# Fitting an antibody to a leucine-rich helical surface

Leucine, valine and alanine side chains offer a binder no hydrogen bonds, so recognizing them is largely a matter of shape. This site, on a TrmB N-terminal domain-containing transcription regulator from Natrialbaceae, mixes such residues on its helices with several acidic ones. An antibody has to cover the greasy parts while accommodating the charges.

Target sequence: MVPTNSQETAVPEQEMAEIDDLGSPQSKLVYLTLLAVEEATATELQQLLGLSKLTLLPILTSLVQKDLVSRTEDGYASQ

Starting antibody Fv: VH: EVQLLESGGGLVQPGGSLRLSCAASGLTSNVLYDTWVRQAPGKGLEWVSGISVLSGSTYYADSVKGRFTISRDNSKNTLYLQMNSLRAEDTAVYYCAKLEVNYLLLAYWGQGTLVTVSS VL: DIQMTQSPSSLSASVGDRVTITCRSSQGISGLLAWYQQKPEKAPQSLIYAADILQSGVPSRFSGSGSGTDFTLTISNLQPEDFATYYCQQIRVRSPTFGGGTKVEIK

Predicted structure:
Amino acid sequence: MVPTNSQETAVPEQEMAEIDDLGSPQSKLVYLTLLAVEEATATELQQLLGLSKLTLLPILTSLVQKDLVSRTEDGYASQ
Amino acid sequence: EVQLLESGGGLVQPGGSLRLSCAASGLTSNVLYDTWVRQAPGKGLEWVSGISVLSGSTYYADSVKGRFTISRDNSKNTLYLQMNSLRAEDTAVYYCAKLEVNYLLLAYWGQGTLVTVSS
Amino acid sequence: DIQMTQSPSSLSASVGDRVTITCRSSQGISGLLAWYQQKPEKAPQSLIYAADILQSGVPSRFSGSGSGTDFTLTISNLQPEDFATYYCQQIRVRSPTFGGGTKVEIK
Repeated sequence: MVPTNSQETAVPEQEMAEIDDLGSPQSKLVYLTLLAVEEATATELQQLLGLSKLTLLPILTSLVQKDLVSRTEDGYASQ
Repeated sequence: EVQLLESGGGLVQPGGSLRLSCAASGLTSNVLYDTWVRQAPGKGLEWVSGISVLSGSTYYADSVKGRFTISRDNSKNTLYLQMNSLRAEDTAVYYCAKLEVNYLLLAYWGQGTLVTVSS
Repeated sequence: DIQMTQSPSSLSASVGDRVTITCRSSQGISGLLAWYQQKPEKAPQSLIYAADILQSGVPSRFSGSGSGTDFTLTISNLQPEDFATYYCQQIRVRSPTFGGGTKVEIK
């Protein structure tokens, strides 16, 4: 009973519903990439995905605000 | 397009060693992760080992930890699997495959190389 | 490691049938799931990524659904070329494990 009650957003359990609500295919891709690799810097994500920082950083900020991703010292981690 | 060719398979006795190679040709710029996947005769797919393209971190299935070592030579665009202390249950066709970042699946597969471990 | 349990292990069907294959993960994988098709003596080919998105060139009679731990591959209007073995895979790079496979056979 750990992530849903203390840390993560308690969305109706549906991670796909949260993913579909991200508003763009790029946001979904950024999120799923972080789930796959668990942790990455913004520069690593930029290199992997071929995105500019102007595109990527607002996406990462939105993902953090939704509690789908957390900031680390040098980058971002999936919850 | 990306093409992968495995080599190095063969017949080996239990306790023996083999080194598999996977030569890649074509563009691999959108590859996140290189992996070895095996399939025992008549059985399903089993993930064996992987290596992250950016970080170089390596990962192993519990069944092969301590016996197998994955590595890359970027100058040759080649992935390797060093297999030591081989056992009969390691008998399988070994595929190399690459995870494509835009699809987040193993988009590129080789044709496989057979490893037979038998007395 | 995340275990992926696929069912059924095999099924028999006729051309034109609708078939459903399920895949369950031992813990949440947030839709980070792929489906593959494998024909005898061939390497697998990708079908679906992110649980529900068809790979380029895959016919629309294939569809994926599910989230969290429960996922489904559906083939509507089964065609002769669809008789194959299907695998799911969760895609966390630390241990991207496969399901056990589902063999779809012609009745």

HC and LC mark the heavy and light chains, numbered sequentially along each sequence shown. Every structure and binding change here is a computational prediction, not an observation. Each round modifies the baseline, the best design so far.

## Round 1: HC L104F + LC G31L

With HC L104F + LC G31L, the interface is predicted to bind about as well as before. In CDR-H3, L104 rests on target L32 alone, while phenylalanine also reaches L29, T33 and A36. In CDR-L1, G31 grazes target M16 and leucine packs against it. The added contact brings no net gain, and neither substitution is kept.

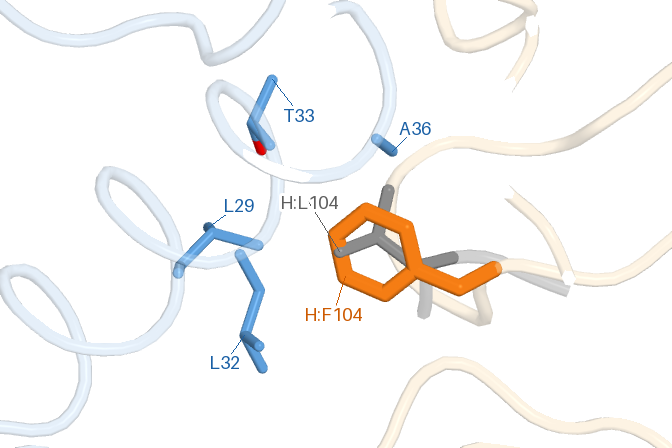
HC L104F beside target L29, L32, T33 and A36, with the old side chain gray, the new one orange and target residues blue. These views use one predicted model apiece and draw its polar contacts as dashes; the text follows the consensus of the predictions, so the two can differ.

## Round 2: LC R92F

In the model, LC R92F looks like a far worse binder than the baseline. This CDR-L3 arginine only brushes target L35 and A36, yet with phenylalanine no reliable pose emerges. Losing a positive charge near an acidic target may matter, though those light contacts don't explain the drop.

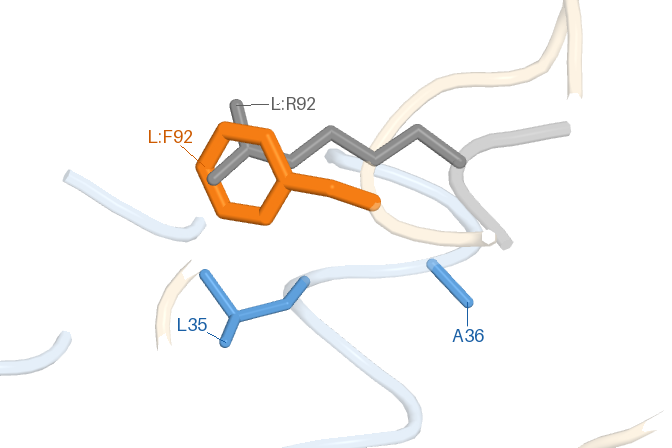
LC R92F laid onto the earlier pose, with target L35 and A36.

## Round 3: HC L54I

Predicted engagement of the target stays about the same with HC L54I. Both isomers pack against target E44 and L48 from CDR-H2, so this spot seems to tolerate a shifted branch point. Leucine stays.

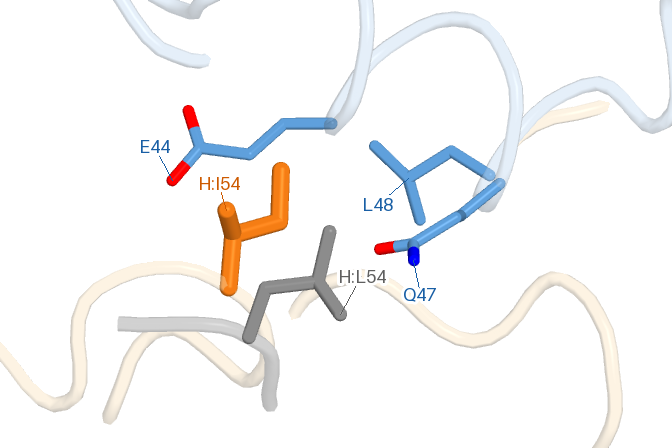
HC L54I with target E44, Q47 and L48.

## Round 4: LC G31I

LC G31I versus the baseline: stronger, by prediction. Where glycine hardly reaches target M16, isoleucine packs on both M16 and L32, plausibly filling a hydrophobic gap. The leucine of round 1 reached only M16, although its companion substitution clouds the comparison. LC G31I joins the baseline.

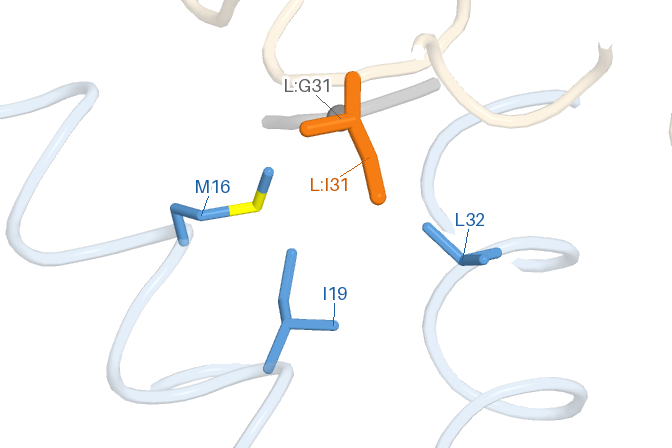
LC G31I with target M16, I19 and L32.

## Round 5: LC L32M

For LC L32M, computed binding heads sharply downward. The CDR-L1 leucine sits against target L32, L35 and A36, and with methionine the complex cannot be placed with confidence. Methionine is hydrophobic too, so the patch probably needs leucine's compact, branched shape.

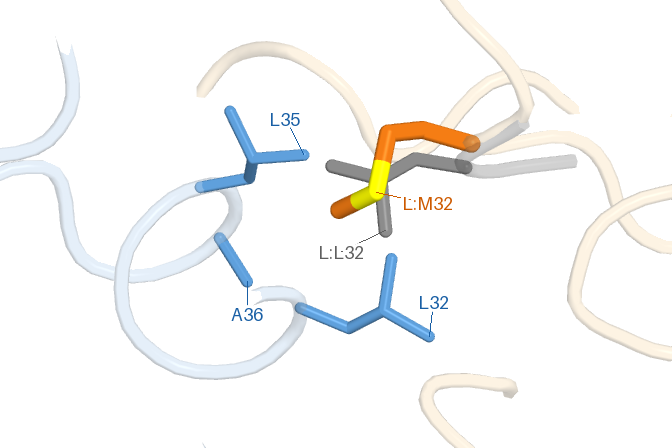
LC L32M with target L32, L35 and A36.

## Round 6: LC I91G

Carrying LC I91G, the antibody is predicted to bind more weakly than the baseline. Either residue makes only glancing contact with target A36, so the contacts don't account for the loss. Glycine may loosen CDR-L3 here. The baseline is unchanged.

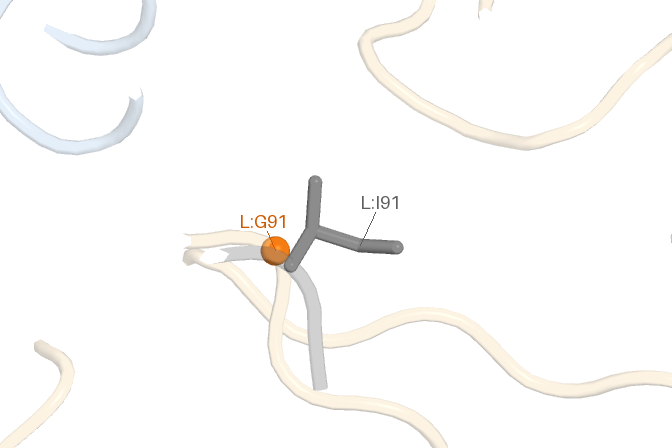
LC I91G, with no target residue close enough to draw.

## Round 7: HC V53G

The HC V53G interface binds no differently in the model. Neither residue at this CDR-H2 position holds a steady target contact, but others shift. HC N30 gains packing and a hydrogen bond to the backbone at target L48, and HC L54 reaches target V37, while HC V101 loses target L49. These changes may cancel, and the substitution is not adopted.

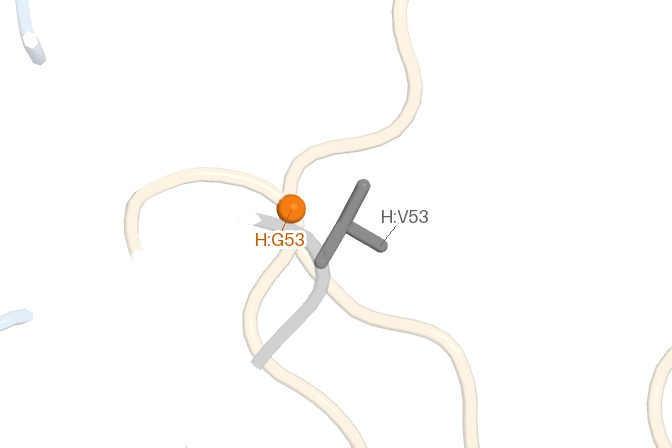
HC V53G, with no target residue near enough to show.

## Round 8: HC L32F

HC L32F looks like a weaker binder than the baseline in the prediction. Leucine and phenylalanine both pack on target V37 and L48 from CDR-H1. The ring finds no new partner and may fit the space less comfortably, so leucine remains.

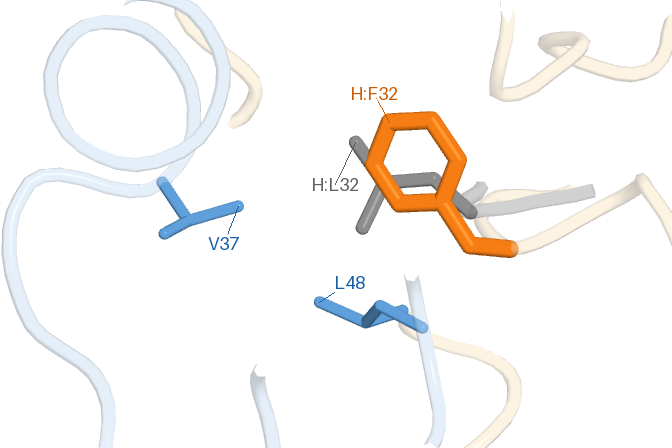
HC L32F with target V37 and L48.

## Round 9: LC S30D + LC L32F

Modelled engagement falls steeply with LC S30D + LC L32F. In the baseline, S30 lies lightly against target E15, I19 and L35, and LC L32 covers target L32, L35 and A36. The variant has no dependable pose. Aspartate could repel E15, or the ring could crowd the helix, but the pair cannot separate these causes.

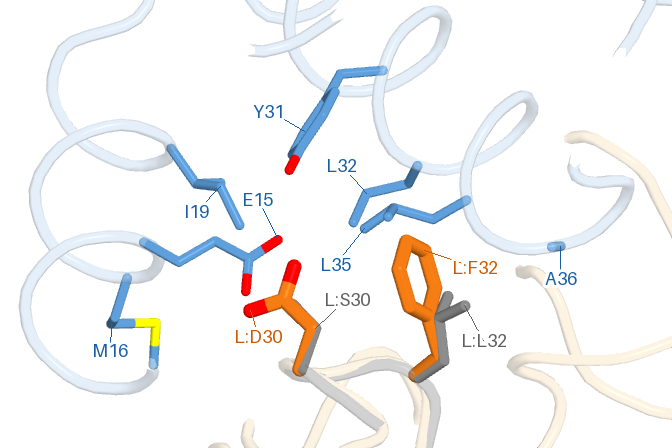
LC S30D + LC L32F laid onto the earlier pose, with target residues including E15, I19, L32, L35 and A36.

## Round 10: HC L106T + LC I91G

HC L106T + LC I91G against the baseline: predicted to be stronger. HC position 106 has no steady target contact before or after, and LC position 91 still just grazes target A36. The changes lie elsewhere. HC L105 now packs on target L29 and L32, HC L104 leaves target L32, and HC N30 hydrogen-bonds to the backbone of target Q47.

Since LC I91G alone did worse on this same baseline, the threonine seems to make the difference, perhaps by reseating CDR-H3. Whether it needs the glycine is untested. Both are carried forward.

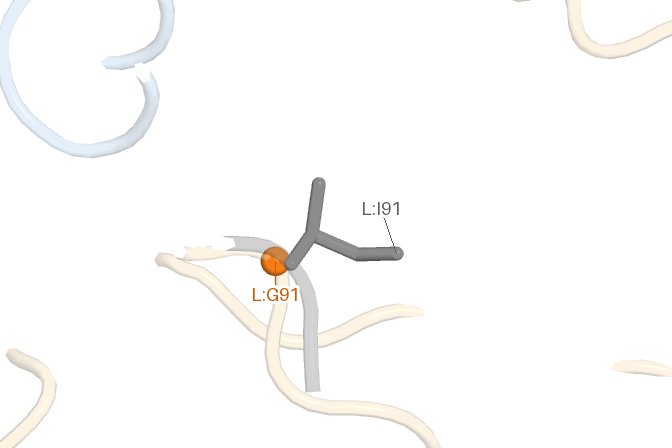
LC I91G, one of the two substitutions, with no target residue in drawing range.

## Round 11: LC R94G

With LC R94G, the predicted direction is far downward. The CDR-L3 arginine packs against target E38 and forms a salt bridge with it, and the glycine variant yields no trustworthy pose. That charge pair likely anchors the loop, though glycine's flexibility could add to the loss.

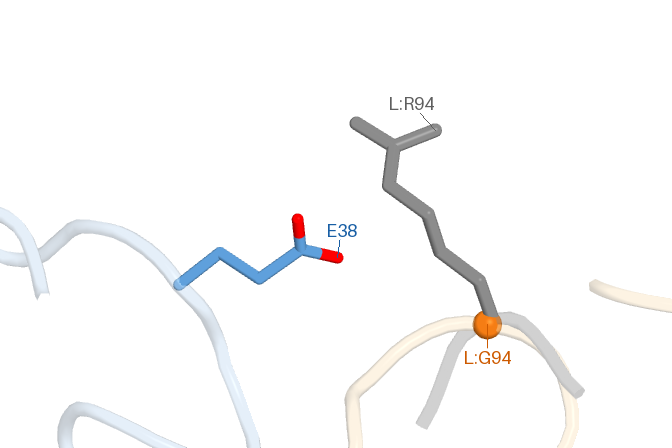
LC R94G laid onto the earlier pose, with target E38.

## Round 12: HC Y103R

Carrying HC Y103R, the antibody is expected to bind much like the baseline. The CDR-H3 tyrosine only skims target L29, and arginine finds no lasting partner. A positive charge seems to add little without an acid to pair with. Tyrosine stays.

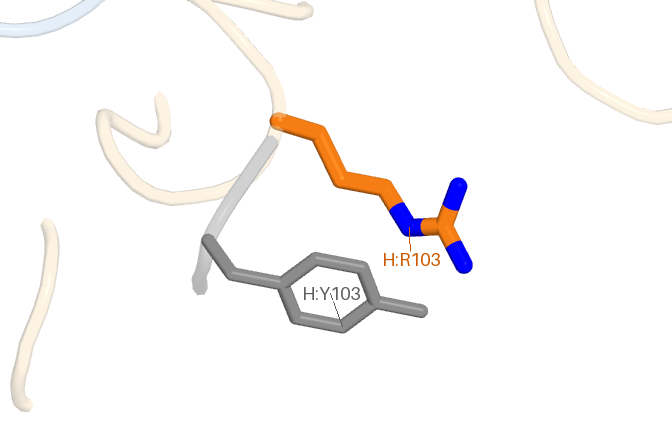
HC Y103R, with the old binder laid onto the new pose and no target residue close enough to draw.

## Round 13: HC L54H

The HC L54H interface is computed to bind far worse. Leucine packs on target E44 and L48, whereas histidine leaves the pose uncertain. Given that isoleucine was tolerated, the position appears to want an aliphatic side chain over a flat, polar ring.

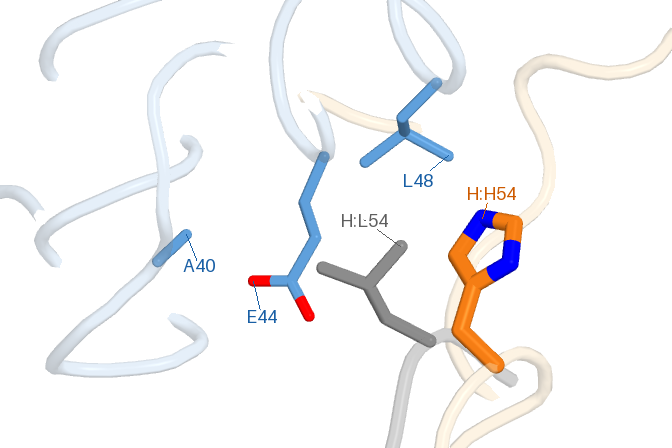
HC L54H laid onto the earlier pose, with target A40, E44 and L48.

## Round 14: LC L32F + LC R92E

LC L32F + LC R92E looks like a much poorer binder in the model. The baseline leucine packs on target L35 and A36, which the arginine touches lightly, and the variant settles into no convincing pose. Glutamate near target E38 could be repulsive. Both positions have also fared badly when changed singly to other residues, so neither can take sole blame.

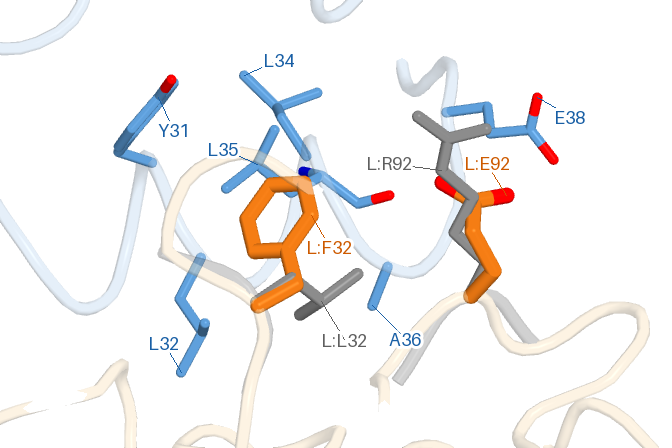
LC L32F + LC R92E laid onto the earlier pose, with target residues including L35, A36 and E38.

## Round 15: HC V53G

Predicted engagement strengthens with HC V53G on the present baseline. Valine has no steady contact, while glycine just reaches target L48 and neighboring HC L54 gains packing on target A40. Removing the side chain may let CDR-H2 settle closer. The same substitution was neutral in round 7, so its value appears to depend on the pair added in round 10. It is kept.

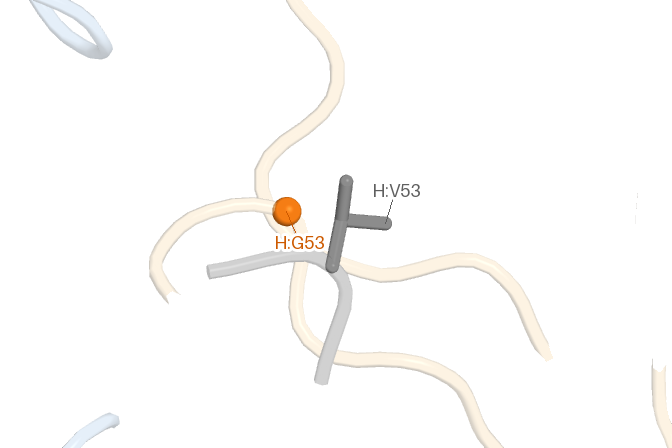
HC V53G, with no target residue close enough to draw.

## Round 16: HC G53P + LC D52E

HC G53P + LC D52E versus the baseline: far weaker, as modelled. Proline gives up glycine's slight touch on target L48, and HC L54 loses target V37 and A40. In CDR-L2, D52 sits near the like charge of target D20, while glutamate packs on target M16. LC S30 also loses its hydrogen bond to target Y31. A stiffened CDR-H2 is a plausible cause, but neither substitution is isolated, and both are dropped.

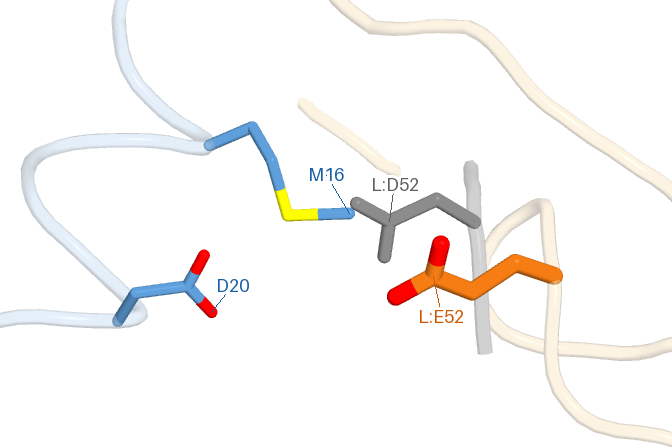
LC D52E with target M16 and D20.

## What this target wants

The best design is the round 15 baseline, carrying HC V53G + HC L106T + LC G31I + LC I91G. It is predicted to bind far better than the start, with moderate confidence in the modelled interface.

Final sequence: VH: EVQLLESGGGLVQPGGSLRLSCAASGLTSNVLYDTWVRQAPGKGLEWVSGISGLSGSTYYADSVKGRFTISRDNSKNTLYLQMNSLRAEDTAVYYCAKLEVNYLLTAYWGQGTLVTVSS VL: DIQMTQSPSSLSASVGDRVTITCRSSQGISILLAWYQQKPEKAPQSLIYAADILQSGVPSRFSGSGSGTDFTLTISNLQPEDFATYYCQQGRVRSPTFGGGTKVEIK

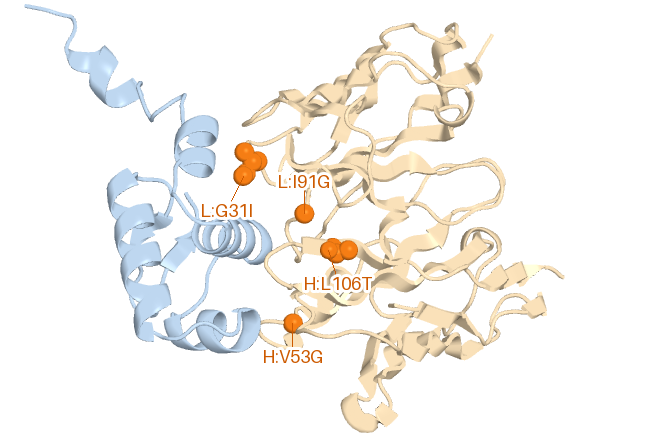
The final complex, with the target pale blue, the binder pale orange and side chains that differ from the start as orange spheres.

The predictions favor branched aliphatic side chains on the target's hydrophobic patches. In the final model, LC I31 covers target I19, Y31 and L32, and LC L32 covers target L35 and A36. HC L54 spans target V37, A40, E44 and L48, while HC V101 and L105 together cover target L29, L32 and L49.

Polar contacts frame this packing. LC R94 pairs with target E38, and LC R92 packs against the same glutamate, so the predictions favor keeping both arginines. Hydrogen bonds run from HC N30 to the backbone of target Q47 and L48, from LC S30 to target Y31, and between the backbones of LC V93 and target A36.

Away from the main contacts, the model favors glycine at HC 53 and the pairing of HC T106 with LC G91, with benefits that depend on context. It disfavors methionine at LC 32, phenylalanine at HC 32 or LC 92, histidine at HC 54 and glycine at LC 94. Phenylalanine at LC 32, new acids at LC 30 or 92, and proline at HC 53 also merit caution, though each appears only in paired substitutions.